Biochemist: The target is a prolyl oligopeptidase family serine peptidase from Bacteroidia.

Target sequence: MLQNIHAYVSGSGHSDILWAYHAFNYNFLFPDHVRIMANQYKMGTSFSHNKALYCKNNPLYWIENVNAPVLLWTGTEDQNVTANHSMAFYNALRKNKKSVIALFYKGEGHSLQDKEAQFDLTTRVLDWFDYFLKEETGIEWIDKGMEKGDAQ

Starting minibinder: HSFMAEIKVRIKNPSPEVKKLLRELEDAVREFNDASDPEDRERALRAIFRIVAEIVRELQDQGDLDGAIAVVRALWDFLSS

Backbone model:
């Protein structure tokens, strides 16, 4: 999905499938590998039986191939896909000198519930599309964020 | 089409404008999935982004922020599949 995209938006997603496979899901109170193998990611096999498949599907393994600007967002209290996934993805993109902006919604979980946070995120997603898909200039938070690559 | 439902969101009492845009989105996703040529695939993807932007803008204008965030989440789920 990252190839051939002029702009990318990632919200509360798993950045490291190997970590997600071995993690404990505190929202559902059980080991997370069930949803990695069968339900959500449909890997079809365990990590031990096909490590190459897990590497092939791990976003962190292919970070250098990201050539589109990336907007990341997450709630800081997300107990389903912890904010560490977005932080790891942000750090990996920055280390590889990729264009990335990260939005952290303090106190929010996996789904943004606060109306101000919901309005902020949806407005920023619209700005993101205007900037990269309509090639509009002068959207200050994007101009400054891309210049420095700072997390917001 | 239940596989296309990865973009399908539950919007309470969608307006006629939003219903029309949701149908257009469904069509664009189908075109994306059916595309075999990278250029056609990219064109379909740009259409998806444009239509999503229109839906989000409309829902914001109607004050349906739960709906707007649900559409943004659905787009992310689609892109990560």
């Amino acid at each position: 999905m990252l190839q051939n995209i002029h702009a990318y938006v990632s919200g509360s997603g798993h950045s490291d499938i190997l970590w997600a496979y071995h993690a404990f899901n505190y929202n559902f109170l059980f080991p997370d590998h069930v949803r990695i193998m069968a339900n959500q990611y449909k890997m079809g096999t365990s990590f031990s039986h096909n490590k190459a498949l897990y590497c092939k599907n791990n976003p962190l393994y292919w970070i250098e191939n990201v050539n589109a600007p990336v907007l990341l967002w997450t709630g800081t209290e997300d107990q389903n896909v912890t904010a560490n996934h977005s932080m790891a993805f942000y750090n990996a993109l920055r280390k590889n000198k990729k264009s990335v902006i990260a939005l952290f919604y303090k106190g929010e979980g996996h789904s943004l519930q606060d109306k101000e946070a919901q309005f902020d995120l949806t407005t920023r997603v619209l700005d993101w599309f205007d900037y990269f898909l309509k090639e509009e200039t002068g959207i200050e938070w994007i101009d400054k964020g891309m210049e420095k690559g700072d997390a917001q | 089409h239940s596989f296309m439902a990865e973009i399908k969101v539950r919007i309470k009492n969608p307006s006629p404008e939003v219903k029309k845009l949701l149908r257009e989105l469904e069509d664009a996703v189908r075109e994306f999935n059916d595309a075999s040529d990278p250029e056609d695939r990219e064109r379909a993807l740009r259409a998806i982004f444009r239509i999503v932007a229109e839906i989000v803008r409309e829902l914001q204008d109607q004050g349906d922020l739960d709906g707007a965030i649900a559409v943004v989440r659905a787009l992310w789920d689609f892109l990560s599949s």

Structural biologist: Every structure and binding outcome here is computed, and none has been checked by experiment.

Biochemist: What happens with V56K, Q60R, D66E and F78M together in the binder?

Structural biologist: That mutant ranks far lower, and the starting design remains the current lead. V56, in helix 2, normally rests against the target's T122 and L126, while Q60 hydrogen-bonds to its T122 and T123. D66, in helix 3, forms a salt bridge with target K115, and F78 has no consistent partner. Putting a charge at 56 could be costly, but the mutant has no reliable placement, so no single swap can be blamed.

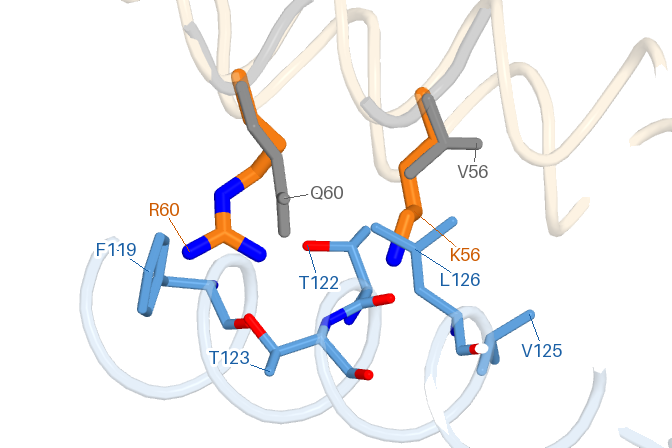
Q60R and V56K overlaid on the earlier pose near target F119, T122 and L126, with old side chains gray, new ones orange and target residues blue. Dashes in these pictures mark polar contacts in a single prediction; the text goes by what most predictions agree on, which may be fewer bonds.

Biochemist: And F32V, in helix 1?

Structural biologist: The ranking is essentially unchanged, so F32 stays. Neither side chain touches the target consistently, which may be why shrinking it matters little.

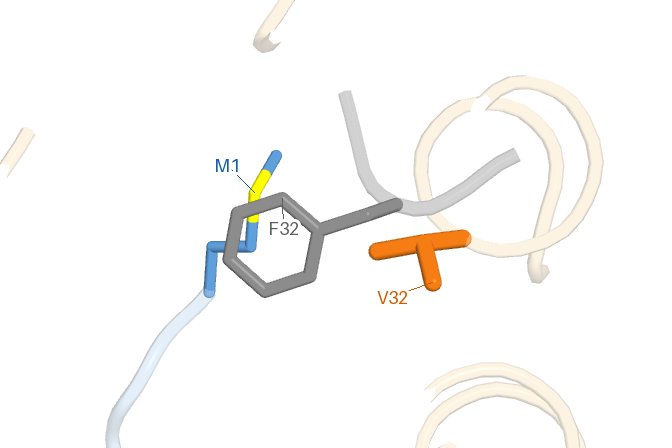
F32V beside target M1.

Biochemist: What about F32W, E42Q, D66S and F78R?

Structural biologist: They are predicted to bind worse and are dropped. Q42, in helix 2, loses glutamate's hydrogen bond to target H6. S66 gives up the salt bridge to target K115 and only grazes Q118. Neither W32 nor R78 finds a regular partner. The lost polar contacts are plausible causes, though the swaps aren't separated.

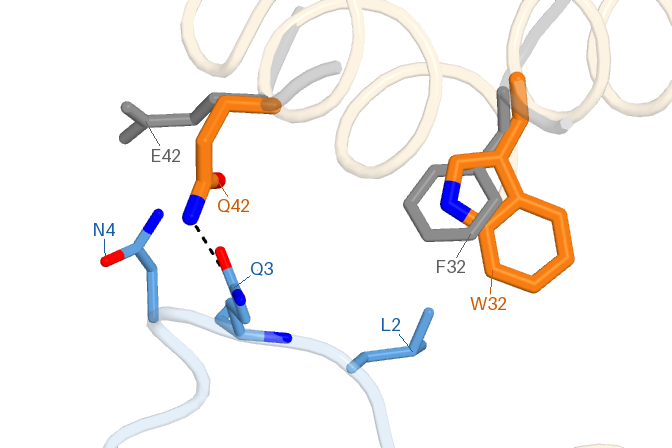
E42Q and F32W near target L2, Q3 and N4, with the old binder overlaid on the new pose.

Biochemist: How do V56L, R57Y, L65I and R73D fare?

Structural biologist: This mutant ranks far lower and is discarded. In the current lead, V56 and R57 cover target L126, and L65 lies against target K115, Q118 and F119. The binder's R73 contacts the target's W73 and hydrogen-bonds to its H110 backbone, a bond that aspartate could not donate. With the new pose uncertain, though, the cause is unresolved.

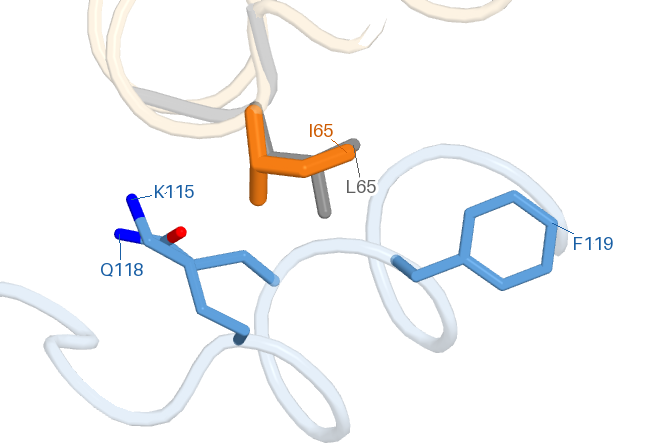
L65I overlaid on the earlier pose, with target K115, Q118 and F119.

Biochemist: What does F49M do in helix 2?

Structural biologist: Predicted binding is about the same, and the swap isn't kept. Phenylalanine touches the target's I5, F129 and L133, and methionine retains F129 and L133. A flexible hydrophobic chain apparently serves as well as the ring.

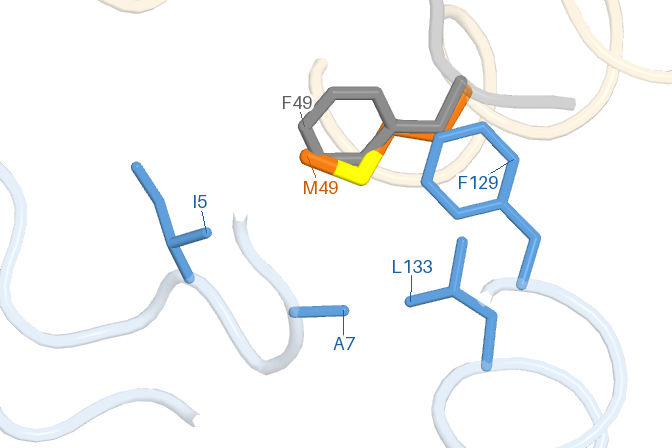
F49M among target I5, A7, F129 and L133.

Biochemist: And W76N, in helix 3?

Structural biologist: It is predicted to bind better and becomes the current lead. Tryptophan lies across the target's V9, S10, G11 and G13. Asparagine keeps the contact with S10 and hydrogen-bonds to the backbone of G11. Glycine leaves its backbone accessible, so this stretch may suit a compact side chain better than a bulky ring.

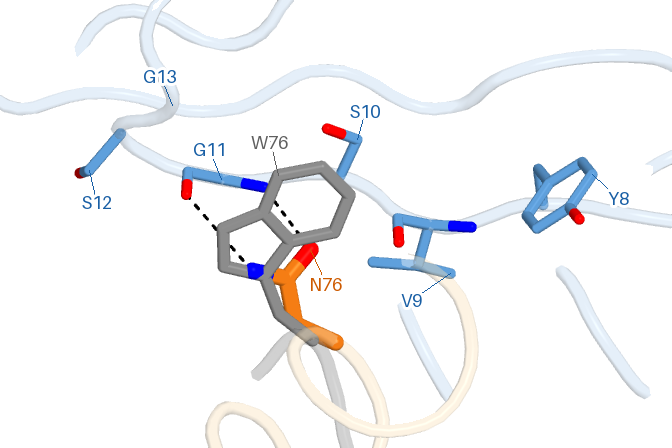
W76N alongside target residues Y8 through G13.

Biochemist: With N76 in place, what about F49Q?

Structural biologist: It ranks about level, so F49 stays. Glutamine trades the hydrophobic contacts with target I5, F129 and L133 for a hydrogen bond to the target's A7 backbone. The gain and loss may roughly cancel.

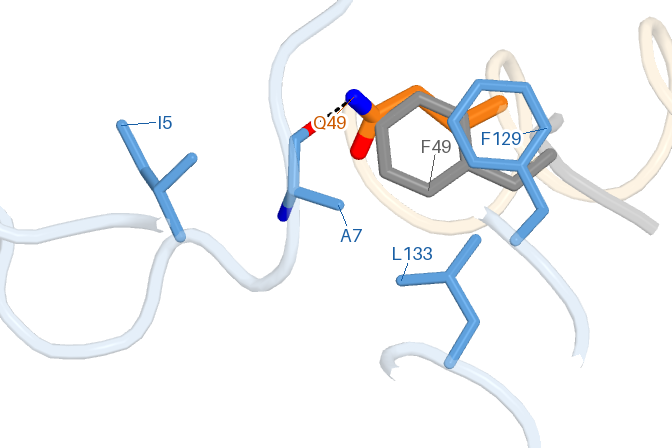
F49Q with target I5, A7, F129 and L133.

Biochemist: Does E42D change anything?

Structural biologist: There is no real shift in rank, and E42 is retained. Aspartate makes less contact with target H6 but still hydrogen-bonds to it, so the shorter acid seems adequate.

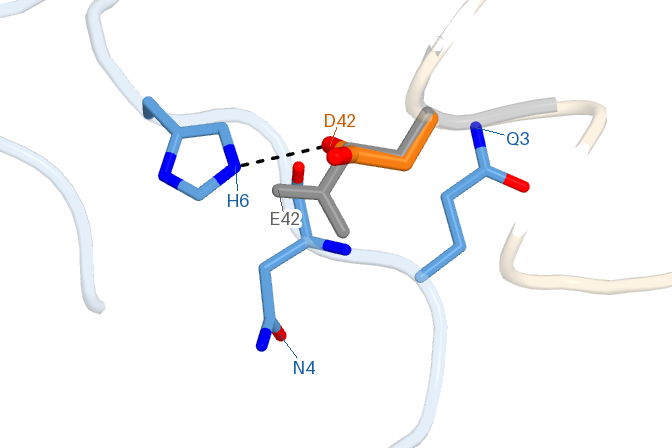
E42D near target Q3, N4 and H6.

Biochemist: What about L65D?

Structural biologist: The mutant is predicted to bind worse, so leucine stays. It spans the target's K115, Q118 and F119, whereas aspartate touches only F119 and forms no salt bridge with the lysine. Farther off, the binder's E42 loses target H6. A short, charged group is probably a poor cover for an aromatic ring and the carbon stems of its neighbours.

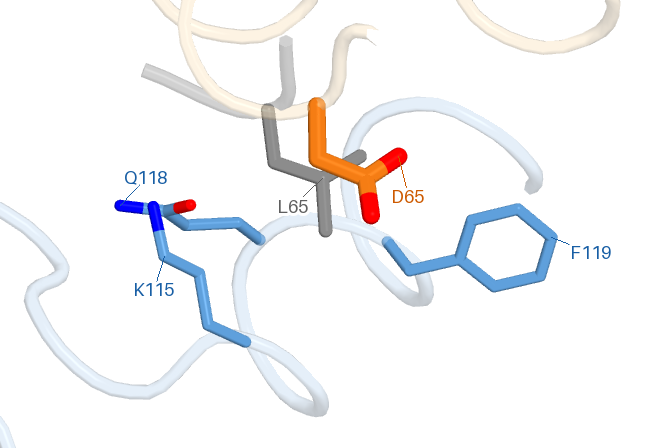
L65D with target K115, Q118 and F119.

Biochemist: And V56Y, Q60V, D66L and R73F?

Structural biologist: That set ranks far lower and goes no further. The new side chains at 60, 66 and 73 cannot make the old polar links to the target's T122, T123, K115, Q118 and H110. Tyrosine also adds bulk where valine meets target T122 and L126. Any of these might hurt, but the predicted placement is too uncertain to tell.

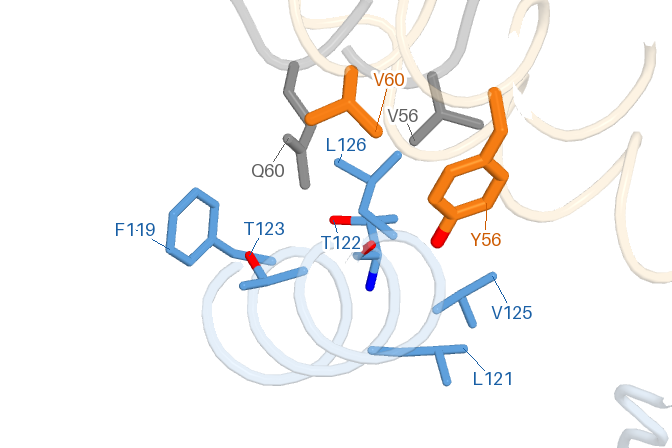
V56Y and Q60V near target F119, T122, T123 and L126.

Biochemist: How about R50L, in helix 2?

Structural biologist: This one ranks higher and takes over as the current lead. Arginine has no lasting contact with the target, while leucine settles against its L133 and K134. The likely benefit is extra hydrophobic contact, and removing a positive charge near that lysine may help too.

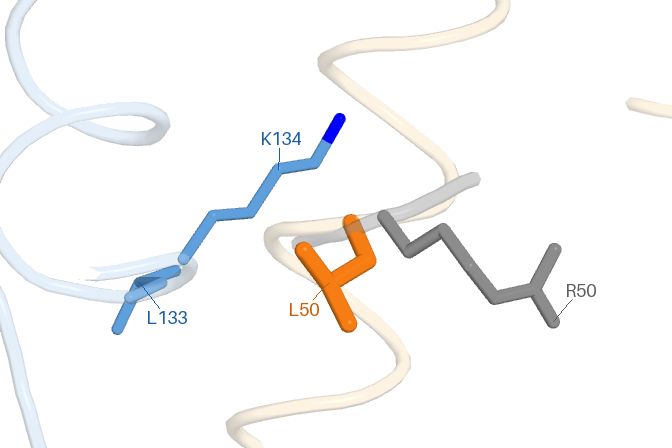
R50L beside target L133 and K134.

Biochemist: What does Q60R do on its own?

Structural biologist: Predicted binding hardly moves, so Q60 stays. Arginine keeps the hydrogen bonds to target T122 and T123 and adds one to the F119 backbone, while the binder's D66 loses its bond to target Q118. This tolerance suggests that Q60R alone doesn't explain the first mutant's fall.

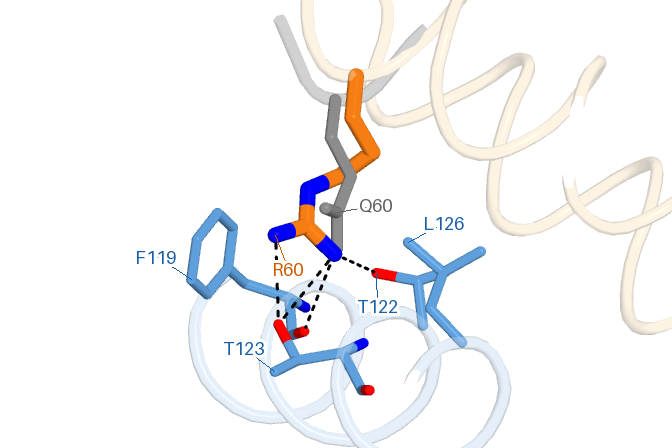
Q60R with target F119, T122, T123 and L126.

Biochemist: What about R46Q, V72I, L75I and L79M?

Structural biologist: Together they rank lower, and none is adopted. In helix 3, I72 extends valine's contact with target V125 to the target's W73 and T122, and M79 meets target Y8 and V9. However, Q46 loses arginine's hydrogen bond to the target's L133 backbone, and both I75 and the binder's F49 lose touch with target F129. Those losses may outweigh the gains.

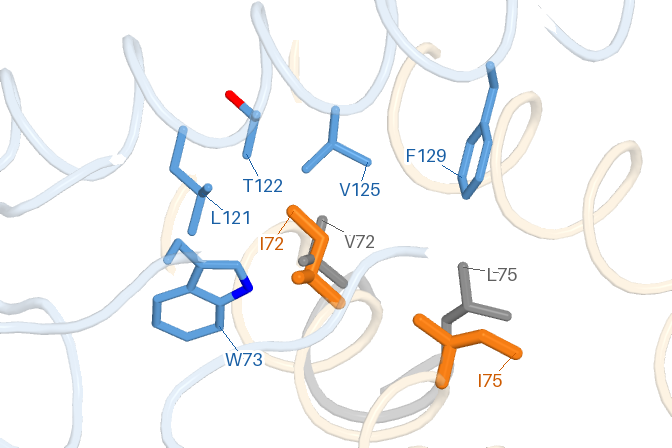
V72I and L75I with target W73, L121, T122, V125 and F129.

Biochemist: And F49Q, V56L, V72I and R73Q?

Structural biologist: This mutant is predicted to bind better, and all four swaps enter the current lead. Q49 now touches the target's I5, F129 and L133 while also hydrogen-bonding to its A7 backbone. L56 shifts from target T122 to V125 and keeps L126. I72 reaches target W73 and L121 as well as V125, and Q73 still rests against that tryptophan.

Fuller packing around the target's helix may be the reason, but no swap can take the credit. F49Q alone makes little difference on an earlier lead, and V56L and V72I each appear in a lower-ranking mutant, so context seems to matter.

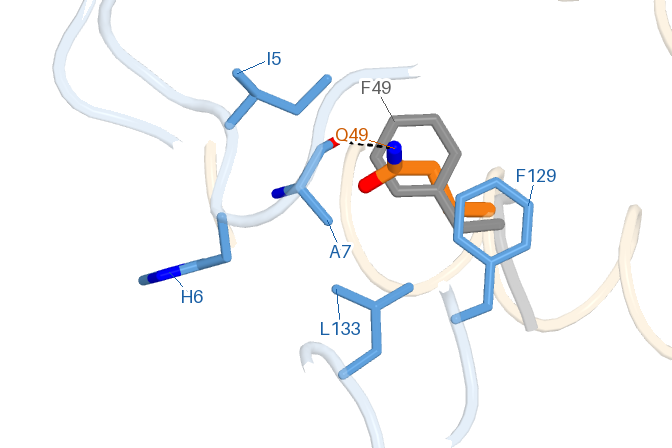
F49Q with target I5, H6, A7, F129 and L133.

Biochemist: What comes of Q60L, I69V, Q73Y and N76A?

Structural biologist: They rank about even with the current lead, which stands. L60 still touches target F119 and T122 but makes no hydrogen bonds. V69 loses target L121, and A76 exchanges the bond to target G11 for contact with target W73. Y73 may compensate, since it hydrogen-bonds to the target's W73 and H110 backbone.

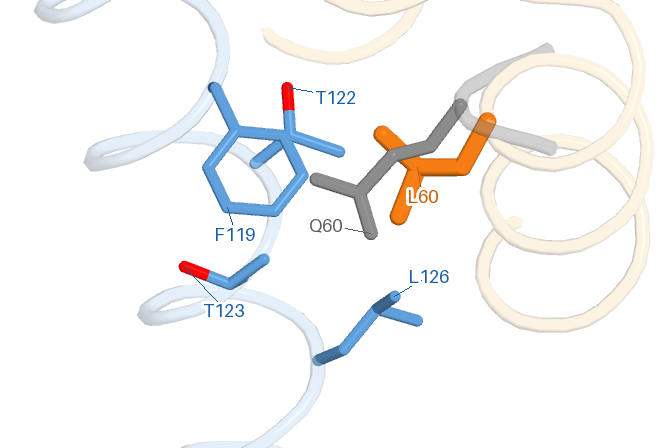
Q60L with target F119, T122, T123 and L126.

Biochemist: And P38V, R41P, A53Q and Q60N, all in helix 2?

Structural biologist: Predicted binding is much the same, and they aren't carried forward. V38 and P41 make no regular contact with the target. Q53 keeps alanine's contact with target F129 and adds hydrogen bonds to its D130, K134 and L126 backbone. The shorter N60 loses the bonds to target F119 and T123, and E42 loses target H6, perhaps offsetting those gains.

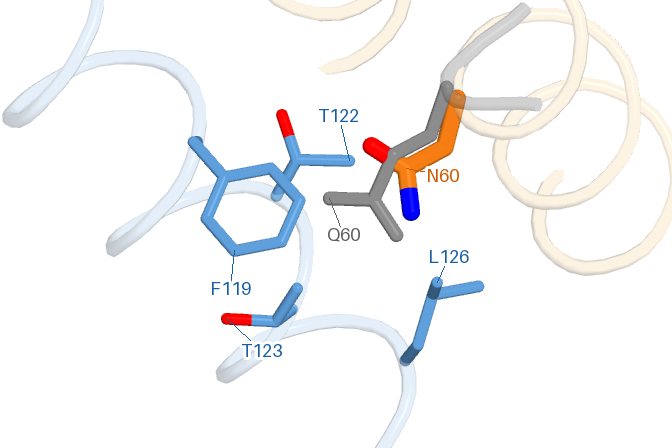
Q60N with target F119, T122, T123 and L126.

Biochemist: What about E42D, A53R, E58T and Q60K?

Structural biologist: The rank holds about steady, so the current lead stays. R53 forms a salt bridge with target D130 but sits near the like-charged K134, which may cancel the benefit. D42 moves from target H6 to N4. K60 keeps the hydrogen bond to target T123 but not the one to the F119 backbone, and position 58 has no regular partner either way.

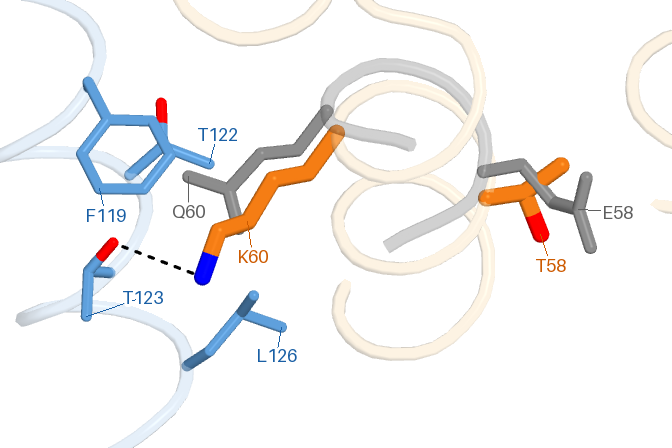
Q60K and E58T, with target F119, T122, T123 and L126.

Biochemist: Which design comes out best overall?

Structural biologist: The one carrying F49Q, R50L, V56L, V72I, R73Q and W76N. It ranks far higher than the starting design, and its interface is predicted with confidence.

Final sequence: HSFMAEIKVRIKNPSPEVKKLLRELEDAVREFNDASDPEDRERALRAIQLIVAEILRELQDQGDLDGAIAVIQALNDFLSS

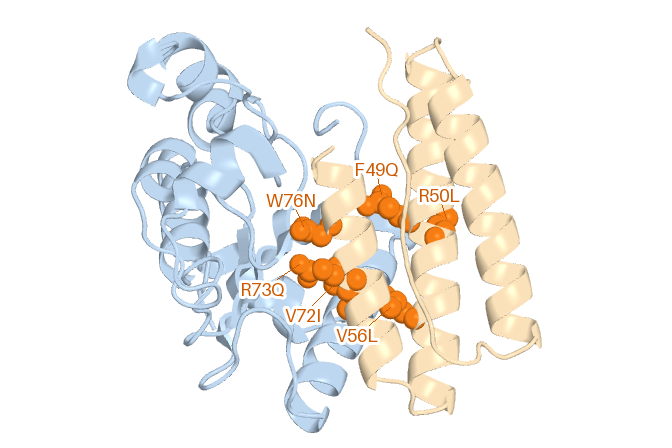
The final complex, with the target pale blue, the binder pale orange and side chains that differ from the start as orange spheres.

Biochemist: So what does this target want from a binder?

Structural biologist: The predictions favor hydrophobic cover from binder helices 2 and 3 along the target's helical surface from K115 to K134. Leucine at 50 meets target L133 and K134, and leucine at 65 covers target F119 and its neighbours; single swaps support both. The binder's L56, I69, I72 and L75 fill in around target L121, V125, L126 and F129, though their individual worth is less certain.

At the edges, the predictions favor a compact residue at 76, with asparagine bonding to the target's G11 backbone. The best design also keeps D66 paired with target K115, R46 bonded to the target's L133 backbone and E42 at target H6. Position 49 accepts phenylalanine, methionine or glutamine, and position 60 tolerates varied side chains that stay against target F119. Glutamine or tyrosine at 73 can lie against the target's tryptophan.

The things to avoid are aspartate at 65, a return to tryptophan at 76 or arginine at 50, and, more tentatively, stripping away several polar links at once or uncovering target F129.